# An antibody Fv against D-dopachrome decarboxylase

The target is D-dopachrome decarboxylase from Patellogastropoda: MPICVVHTSVKDEDIPEGFEKGMAEKVAEVLLKPLTNVTVIVHGGCRLYRKETTLPSCVVQLYSIGVFDAARNPTYTPPLIEFIRSQLKLAENRVVIHYREAEKYQFGQ

The starting Fv, numbered sequentially along each chain: VH: QVQLQQSGAELMKPGASVKISCKATGYTSTSDNIEWVKQRPGHGLEWIGEINPHYDLKHYNEKFKGKATFTADKSSNTAYMQLSSLTSEDSAVYYCARDIFSSPPYTFYWGQGTSVTVSS VL: DIKMTQSPSSMYASLGERVTITCKASQDIDNELNWFQQKPGKSPKTLIYRASTLMDGVPSRFSGSGSGQDYSLTISSLEYEDMGIYYCLQYIFIRMTFGSGTKLEIK

The two are predicted to dock like this:
């Protein structure tokens, strides 16, 4: 059950139509999880300060079961950052992803 | 080597719709966007919007919402822009440009342009 | 929206002259700026990306500089083939904004 929370200073009106769905597809592809299990939340217009500036940036919190560890996480980062940077037009070093390994009992439906 | 080939010139009547194609050749990336640009004499270059053909992500300049519609056919590497309800103000040269994301990022390759003339 | 103020709007210059064209952004664009050349009857051609990096095949007499809000394109020694219209483009914040163009003519 991947949950992807995107926080960006890019304003809502400047986020591409379908970004939530595209992000879900990218997460499913990178984590090898079924697309039907992916939820994406996008918060645009956030007040963000990163690396001594308020230039546009993005922070992602990515929760999933059984996929995150020190060895695998570095393999996920490049394709996720490339997608976010190319679609939100973010400069180098303006995206950070916080991976959160979760357990099945932590999710309720 | 990246090349963009656009469809040919169009002569249109007011109120009609026109669809311009932009076919990419060479290697493509899922991160690449197709930009659409209008050029009218005395008005310079004006960004219409963009599409990511792989993920079907679209962003329109607010000025062109309702005027322009983007689609893409991934299997043929072709992007399309449809202009609706044509008026004389839509007479222009329309360019597609490929926004290649790489390391280093963001280089642009331009198509040859498509002239659209709307007769009165 | 980010506005790009390009100057001059047109200019005449002599062969061999140093030419400078400027663009000012309404806010910091973090060097995410391209320069394009459009020769008469042709589509635009990218000369410079990320403010200062030349595209392959662009003559070394072209250079770009600047940061923050203020950017320049320089032709160190003008040649006849450099005649045309020059545009800057910013593309940060996913809204692309072109400068109004600078028409460069040789006297």
């Amino acid at each position: 059950m991947p949950i992807c929370v995107v926080h960006t200073s890019v304003k809502d009106e400047d986020i591409p139509e379908g970004f939530e769905k595209g992000m879900a597809e990218k997460v499913a592809e990178v984590l090898l999880k079924p697309l039907t299990n992916v939820t994406v939340i996008v918060h645009g217009g956030c007040r963000l300060y990163r690396k001594e500036t308020t230039l546009p940036s993005c922070v992602v919190q990515l929760y999933s079961i059984g996929v995150f560890d020190a060895a695998r996480n570095p393999t996920y980062t490049p394709p996720l950052i490339e997608f976010i940077r190319s679609q939100l037009k973010l400069a180098e070093n303006r995206v950070v992803i916080h991976y959160r390994e979760a357990e099945k009992y932590q999710f309720g439906q | 080597q990246v090349q963009l080939q656009q469809s040919g010139a169009e002569l249109m009547k007011p109120g009609a719709s026109v669809k311009i194609s932009c076919k990419a050749t060479g290697y493509t990336s899922t991160s690449d966007n197709i930009e659409w640009v209008k050029q009218r004499p005395g008005h310079g270059l004006e960004w219409i919007g963009e599409i990511n053909p792989h993920y079907d992500l679209k962003h329109y300049n607010e000025k062109f919402k309702g005027k322009a519609t983007f689609t893409a056919d991934k299997s043929s590497n072709t992007a399309y822009m449809q202009l609706s309800s044509l008026t004389s103000e839509d007479s222009a040269v329309y360019y597609c440009a490929r926004d290649i994301f790489s390391s280093p990022p963001y280089t642009f390759y331009w198509g040859q342009g498509t002239s659209v003339t709307v007769s009165s | 929206d980010i506005k790009m103020t390009q100057s001059p709007s047109s200019m005449y210059a002599s062969l061999g002259e140093r030419v400078t064209i400027t663009c000012k952004a309404s806010q910091d664009i973090d060097n995410e700026l391209n320069w394009f050349q459009q020769k008469p009857g042709k589509s635009p051609k990218t000369l410079i990306y990320r403010a200062s990096t030349l595209m392959d095949g662009v003559p070394s007499r072209f250079s770009g500089s600047g940061s923050g809000q203020d950017y320049s394109l320089t032709i160190s020694s003008l040649e006849y083939e450099d005649m045309g219209i020059y545009y800057c483009l910013q593309y940060i914040f996913i809204r692309m904004t072109f400068g109004s163009g600078t028409k460069l003519e040789i006297k």

Every structure and every effect on binding described here is computed, and none is measured.

## Around the target's Lys89

The first step puts phenylalanine in place of heavy-chain Asn52, which rests against target Gln87, and lysine in place of light-chain Ile94, which touches target Asp14, Leu88 and Lys89. The pair ranks worse, and the starting design remains the parent. Phe52 reaches more of the target, but heavy-chain Glu50 loses its salt bridge to target Lys89. The new lysine lies against that same residue, so charge repulsion may contribute.

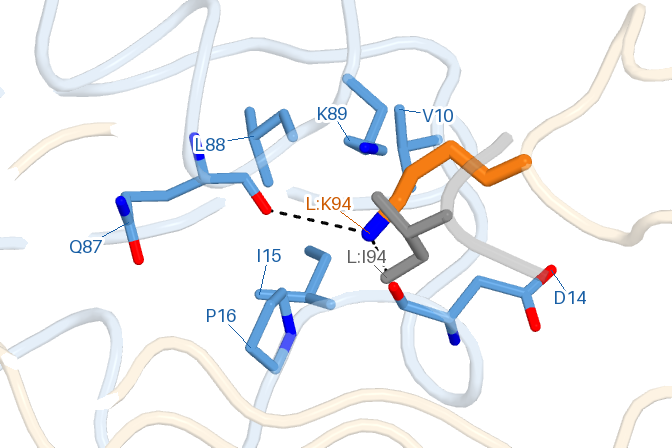
Lysine in place of light-chain Ile94 near target Asp14, Leu88 and Lys89, with the old side chain gray, the new one orange and target residues blue. Dashes in these pictures mark polar contacts in a single prediction; the text goes by what most predictions agree on, which may be fewer bonds.

Next comes glycine in place of heavy-chain Phe101, which covers target Glu82, Arg85 and Ser86, with leucine in place of heavy-chain Pro105, which has no lasting contact. Predicted binding is essentially unchanged, and the parent stays. Glycine gives up most of the ring's contact, while Leu105 meets target Lys89 and Leu90. The gain may offset the loss.

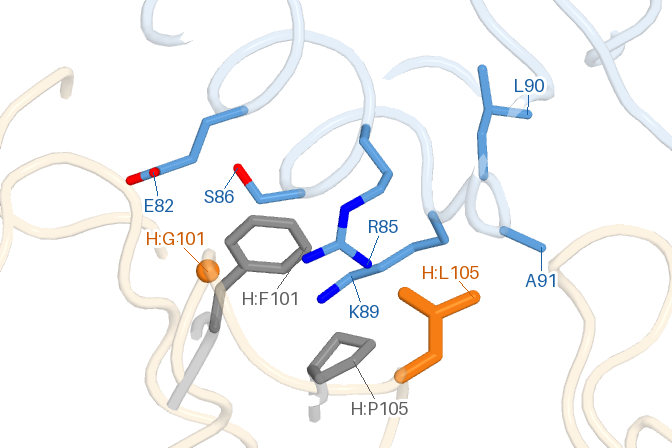
Glycine and leucine in place of heavy-chain Phe101 and Pro105, with target Glu82, Arg85, Ser86, Lys89 and Leu90.

The third step tries isoleucine in place of light-chain Met96, a CDR-L3 residue without steady target contact. This is predicted to boost binding and becomes the parent. Ile96 makes no steady contact here either, but heavy-chain Leu57 gains contact with target Pro16, and heavy-chain Tyr106 a hydrogen bond to the backbone of target Leu90. The effect is probably indirect, with the stiffer, branched side chain perhaps settling neighbouring loops.

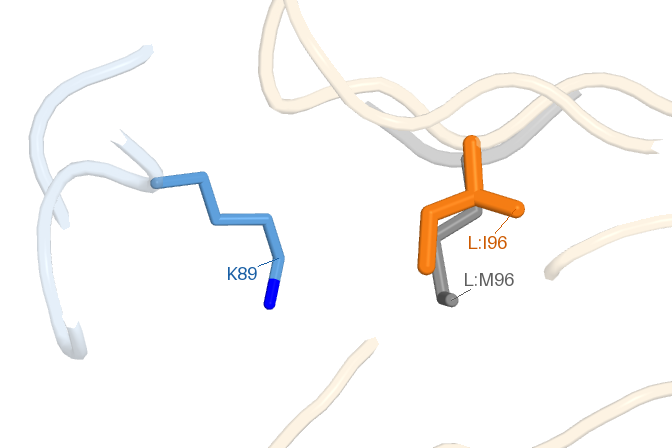
Isoleucine in place of light-chain Met96, shown with target Lys89.

Heavy-chain Tyr106 lies against target Lys89 and hydrogen-bonds to the backbone of target Arg85 and Leu90. Tryptophan in its place is combined with leucine in place of light-chain Glu32, which grazes target Ala91. The design ranks better, and both replacements carry forward. Trp106 lacks those hydrogen bonds but spreads over target Arg85, Ser86 and Lys89, while Leu32 stays marginal. A broad ring may suit the long aliphatic stems of arginine and lysine, although neither replacement is tested alone.

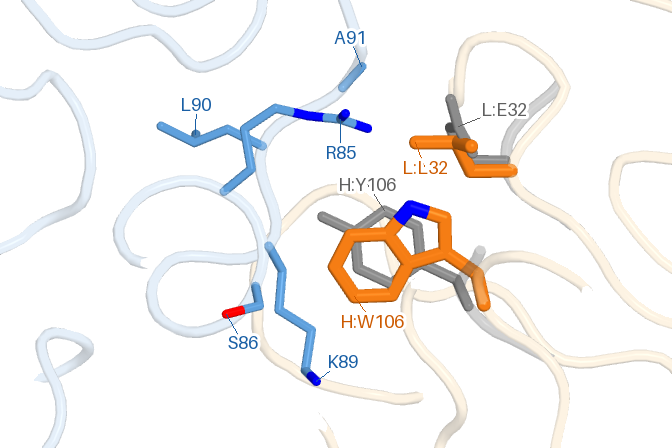
Tryptophan in place of heavy-chain Tyr106 and leucine in place of light-chain Glu32, with target Arg85, Ser86, Lys89 and Ala91.

Serine in place of heavy-chain Asp99, a salt-bridge partner of target Lys89, is paired with isoleucine in place of heavy-chain Phe101, the ring over target Glu82, Arg85 and Ser86. The combination is expected to hurt and is dropped. Ser99 hardly reaches the lysine, and Ile101 touches target Ser86 and Lys89 instead of covering the ring's full patch. Lost charge pairing, lost coverage or both could be responsible.

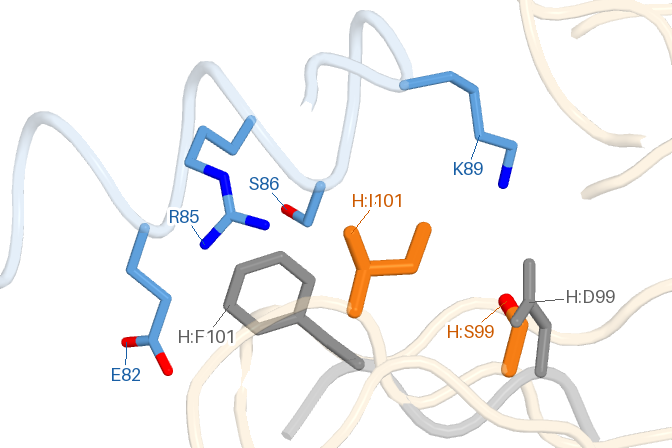
Isoleucine and serine in place of heavy-chain Phe101 and Asp99, with target Glu82, Arg85, Ser86 and Lys89.

The following step sets serine in place of heavy-chain Asn52, beside target Gln87, and glutamine in place of heavy-chain Trp106, which spans target Arg85, Ser86 and Lys89. It ranks far worse than the parent, which is kept. The complex cannot be modelled reliably, so no new contacts can be described. Both side chains shrink, plausibly removing support from this stretch of the target.

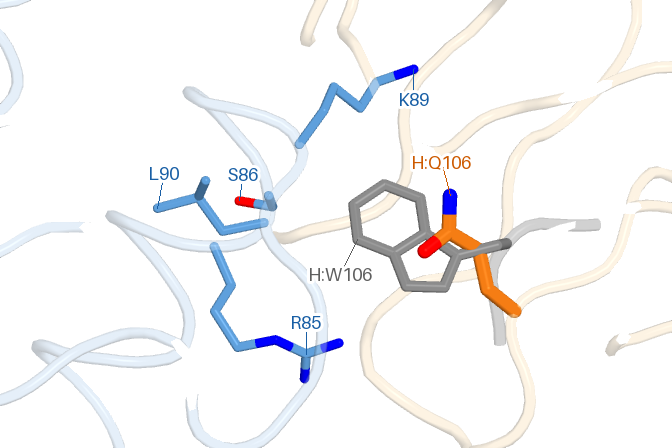
Glutamine in place of heavy-chain Trp106, shown with target Arg85, Ser86, Lys89 and Leu90.

## CDR-H2 and the target's helices

Heavy-chain Leu57 nestles among target Pro16, Gly18, Phe19 and Gln87. Arginine in its place is predicted to diminish binding sharply and is not retained. Arg57 hydrogen-bonds to target Gln87 but loses Gly18 and Phe19, and heavy-chain Tyr60 parts from target Glu17. A new hydrogen bond seems poor compensation for putting a charge on a largely nonpolar patch.

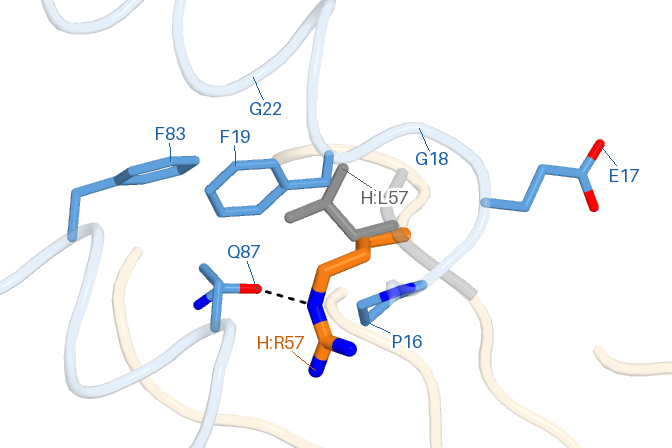
Arginine in place of heavy-chain Leu57, among target Pro16, Gly18, Phe19 and Gln87.

Another step tries serine in place of heavy-chain Tyr55, which touches target Phe83 and hydrogen-bonds to target Lys26. With it comes threonine in place of light-chain Arg95, the salt-bridge partner of target Asp14. This design ranks much worse, leaving the parent unchanged. Ser55 only brushes target Gln87, and Thr95 scarcely reaches Asp14. Both seem too short to maintain the old interactions, though their shares of the loss cannot be separated.

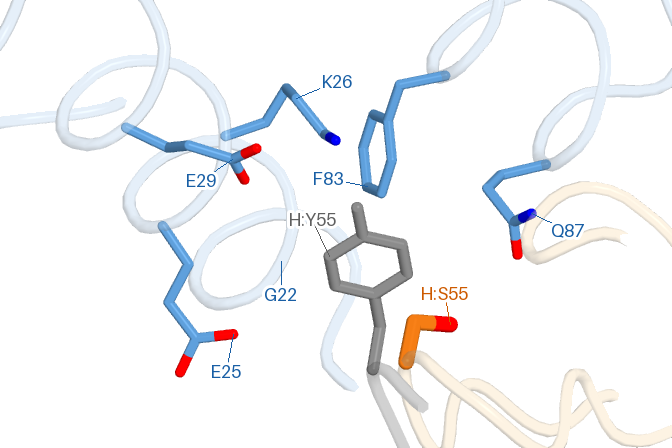
Serine in place of heavy-chain Tyr55, with target Lys26, Phe83 and Gln87.

## The light-chain loops

Glutamate in place of light-chain Leu32, which skims target Ala91, restores the starting residue. It accompanies glycine in place of light-chain Ile94, which contacts target Asp14, Pro16, Leu88 and Lys89. Together they are expected to help, and this design becomes the parent.

Glu32 now rests against target Ala91, while Gly94 makes only faint contact. Heavy-chain Tyr55 gains target Gly22 and Glu25, but heavy-chain Asp99 loses its salt bridge and heavy-chain Trp106 keeps only target Lys89. Removing bulk may let the Fv settle differently, though the contacts alone do not explain the gain.

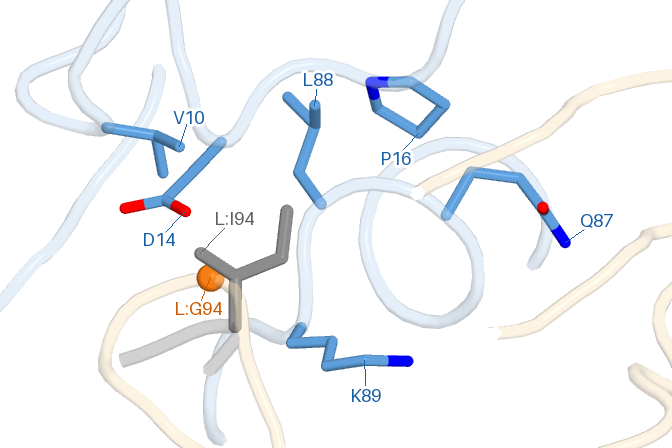
Glycine in place of light-chain Ile94, near target Asp14, Pro16, Leu88 and Lys89.

The next step places isoleucine in place of light-chain Phe93, which leans on target Pro56, and tyrosine in place of the lightly engaged light-chain Gly94. A large drop in binding is predicted, so neither is kept. Ile93 still meets target Pro56, and Tyr94 reaches target Val10 and Asp14. However, heavy-chain Tyr55 loses target Gly22, Glu25 and Glu29. Bulk at light-chain position 94 may tilt the Fv away from that helix, although Ile93 could share the blame.

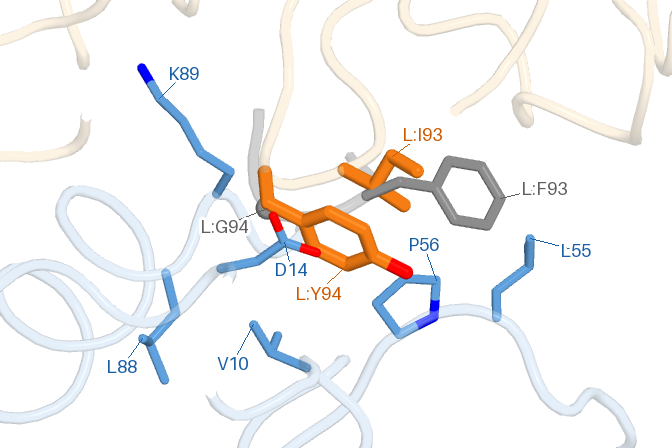
Isoleucine and tyrosine in place of light-chain Phe93 and Gly94, with target Val10, Asp14 and Pro56.

Light-chain Ile92 brushes target Leu55, Pro56, Lys89 and Ala91, while light-chain Arg95 pairs with target Asp14. With proline in place of Ile92 and isoleucine in place of Arg95, the design ranks worse and is set aside. Pro92 retains only a glancing contact with target Lys89, and Ile95 cannot form a salt bridge. The missing charge is a likely cost, but proline may also distort the loop.

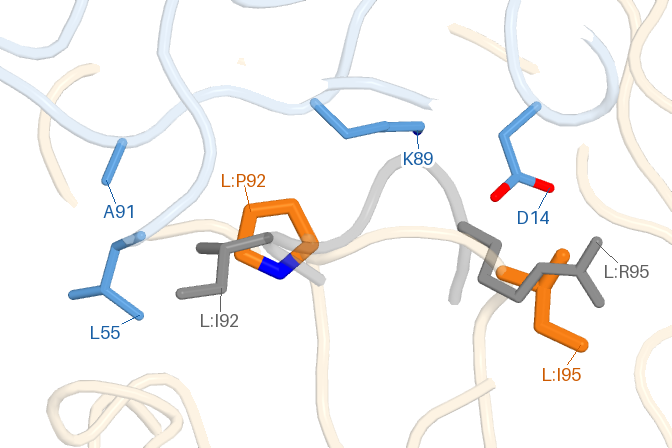
Proline and isoleucine in place of light-chain Ile92 and Arg95, with target Asp14, Leu55, Lys89 and Ala91.

## The heavy-chain loops

Proline in place of heavy-chain Ser29 alters a CDR-H1 residue that just grazes target Glu82. It is expected neither to help nor to hurt appreciably, and the parent stands. Pro29 has no persistent target contact, which suggests that this position contributes little.

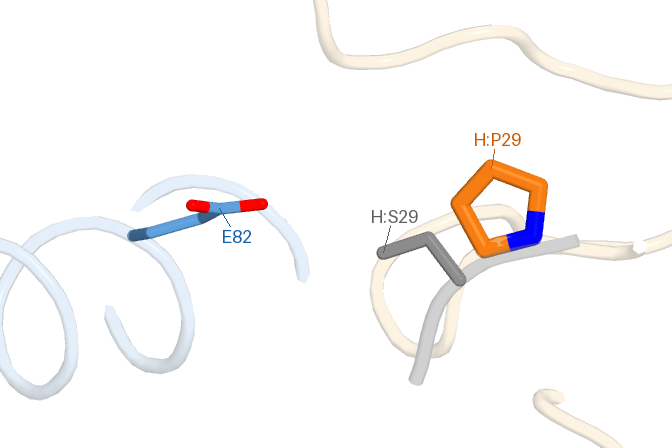
Proline in place of heavy-chain Ser29, near target Glu82.

Glutamine in place of heavy-chain Phe101 changes only the ring over target Glu82, Arg85 and Ser86. This is predicted to diminish binding, and phenylalanine stays. Gln101 keeps just target Ser86. Although those target residues are polar, their carbon atoms apparently offer a surface that suits a flat ring. The earlier glycine may have been tolerated because Leu105 added contact nearby.

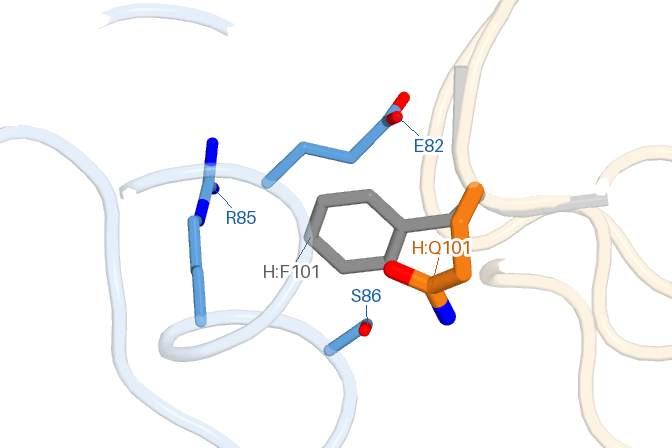
Glutamine in place of heavy-chain Phe101, with target Glu82, Arg85 and Ser86.

Heavy-chain Tyr55 now lies along target Gly22, Glu25, Lys26 and Phe83, with hydrogen bonds to target Lys26 and Glu29. Methionine in its place ranks worse and is discarded. Met55 preserves contact with target Gly22 and Phe83 but loses the charged residues. The site seems to reward both tyrosine's ring and its far-reaching hydroxyl, a combination neither methionine nor serine offers.

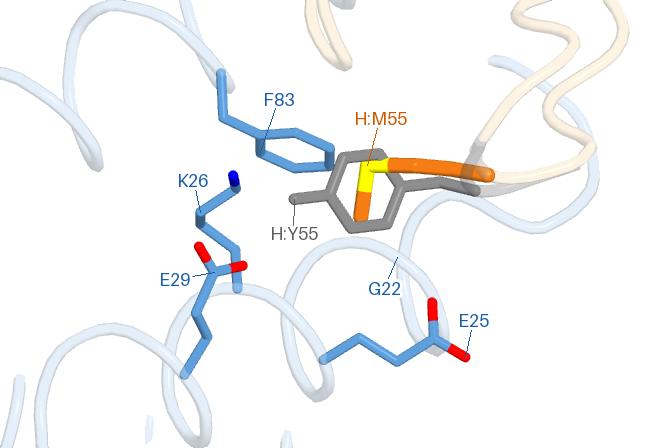
Methionine in place of heavy-chain Tyr55, with target Gly22, Glu25, Lys26, Glu29 and Phe83.

Aspartate in place of heavy-chain Leu57 alters the residue seated among target Gly18, Phe19, Phe83 and Gln87. It is expected to hurt greatly, and leucine remains. Asp57 touches only target Pro16, and heavy-chain Tyr55 loses target Glu25 and Glu29. Since both charges fare badly here, the patch probably needs a nonpolar partner.

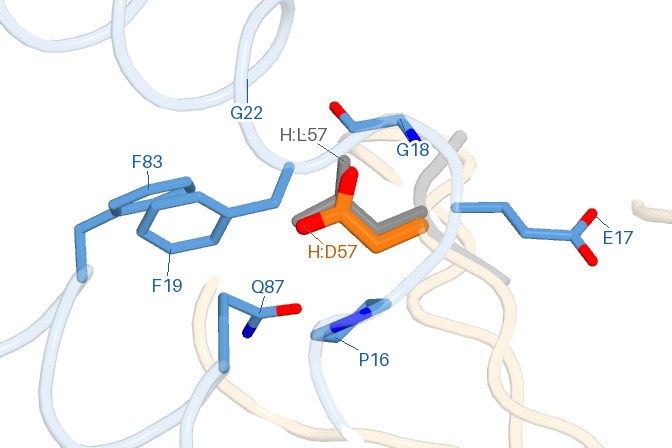
Aspartate in place of heavy-chain Leu57, with target Pro16, Gly18, Phe19, Phe83 and Gln87.

## The interface as a whole

The best design carries heavy-chain Trp106 and light-chain Gly94 and Ile96. It ranks far better than the start, with a confidently modelled interface in which Ile96 now touches target Lys89.

Its sequence: VH: QVQLQQSGAELMKPGASVKISCKATGYTSTSDNIEWVKQRPGHGLEWIGEINPHYDLKHYNEKFKGKATFTADKSSNTAYMQLSSLTSEDSAVYYCARDIFSSPPWTFYWGQGTSVTVSS VL: DIKMTQSPSSMYASLGERVTITCKASQDIDNELNWFQQKPGKSPKTLIYRASTLMDGVPSRFSGSGSGQDYSLTISSLEYEDMGIYYCLQYIFGRITFGSGTKLEIK

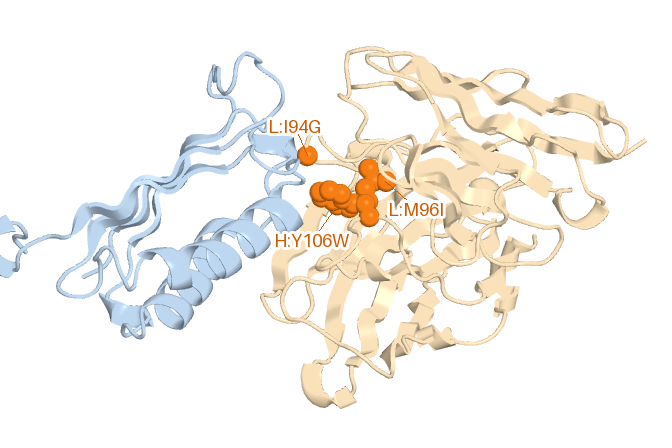
The whole final complex, with the target pale blue, the Fv pale orange and side chains that differ from the start as orange spheres.

On the heavy chain, the predictions favor nonpolar Leu57 against target Phe19 and Phe83, Tyr55 reaching target Lys26 and Glu29, and the ring of Phe101 over target Glu82, Arg85 and Ser86. On the light chain, they favor isoleucine over methionine at position 96.

Paired replacements give more tentative support to heavy-chain Trp106 beside target Lys89, a positive light-chain Arg95 facing target Asp14, and minimal bulk at light-chain position 94. The best design also keeps the salt bridge from heavy-chain Glu50 to target Lys89, while managing without the one from heavy-chain Asp99.

The predictions argue against either charge at heavy-chain position 57, against giving up the rings at heavy-chain positions 55 and 101 without compensating contact, and, less certainly, against lysine or tyrosine at light-chain position 94.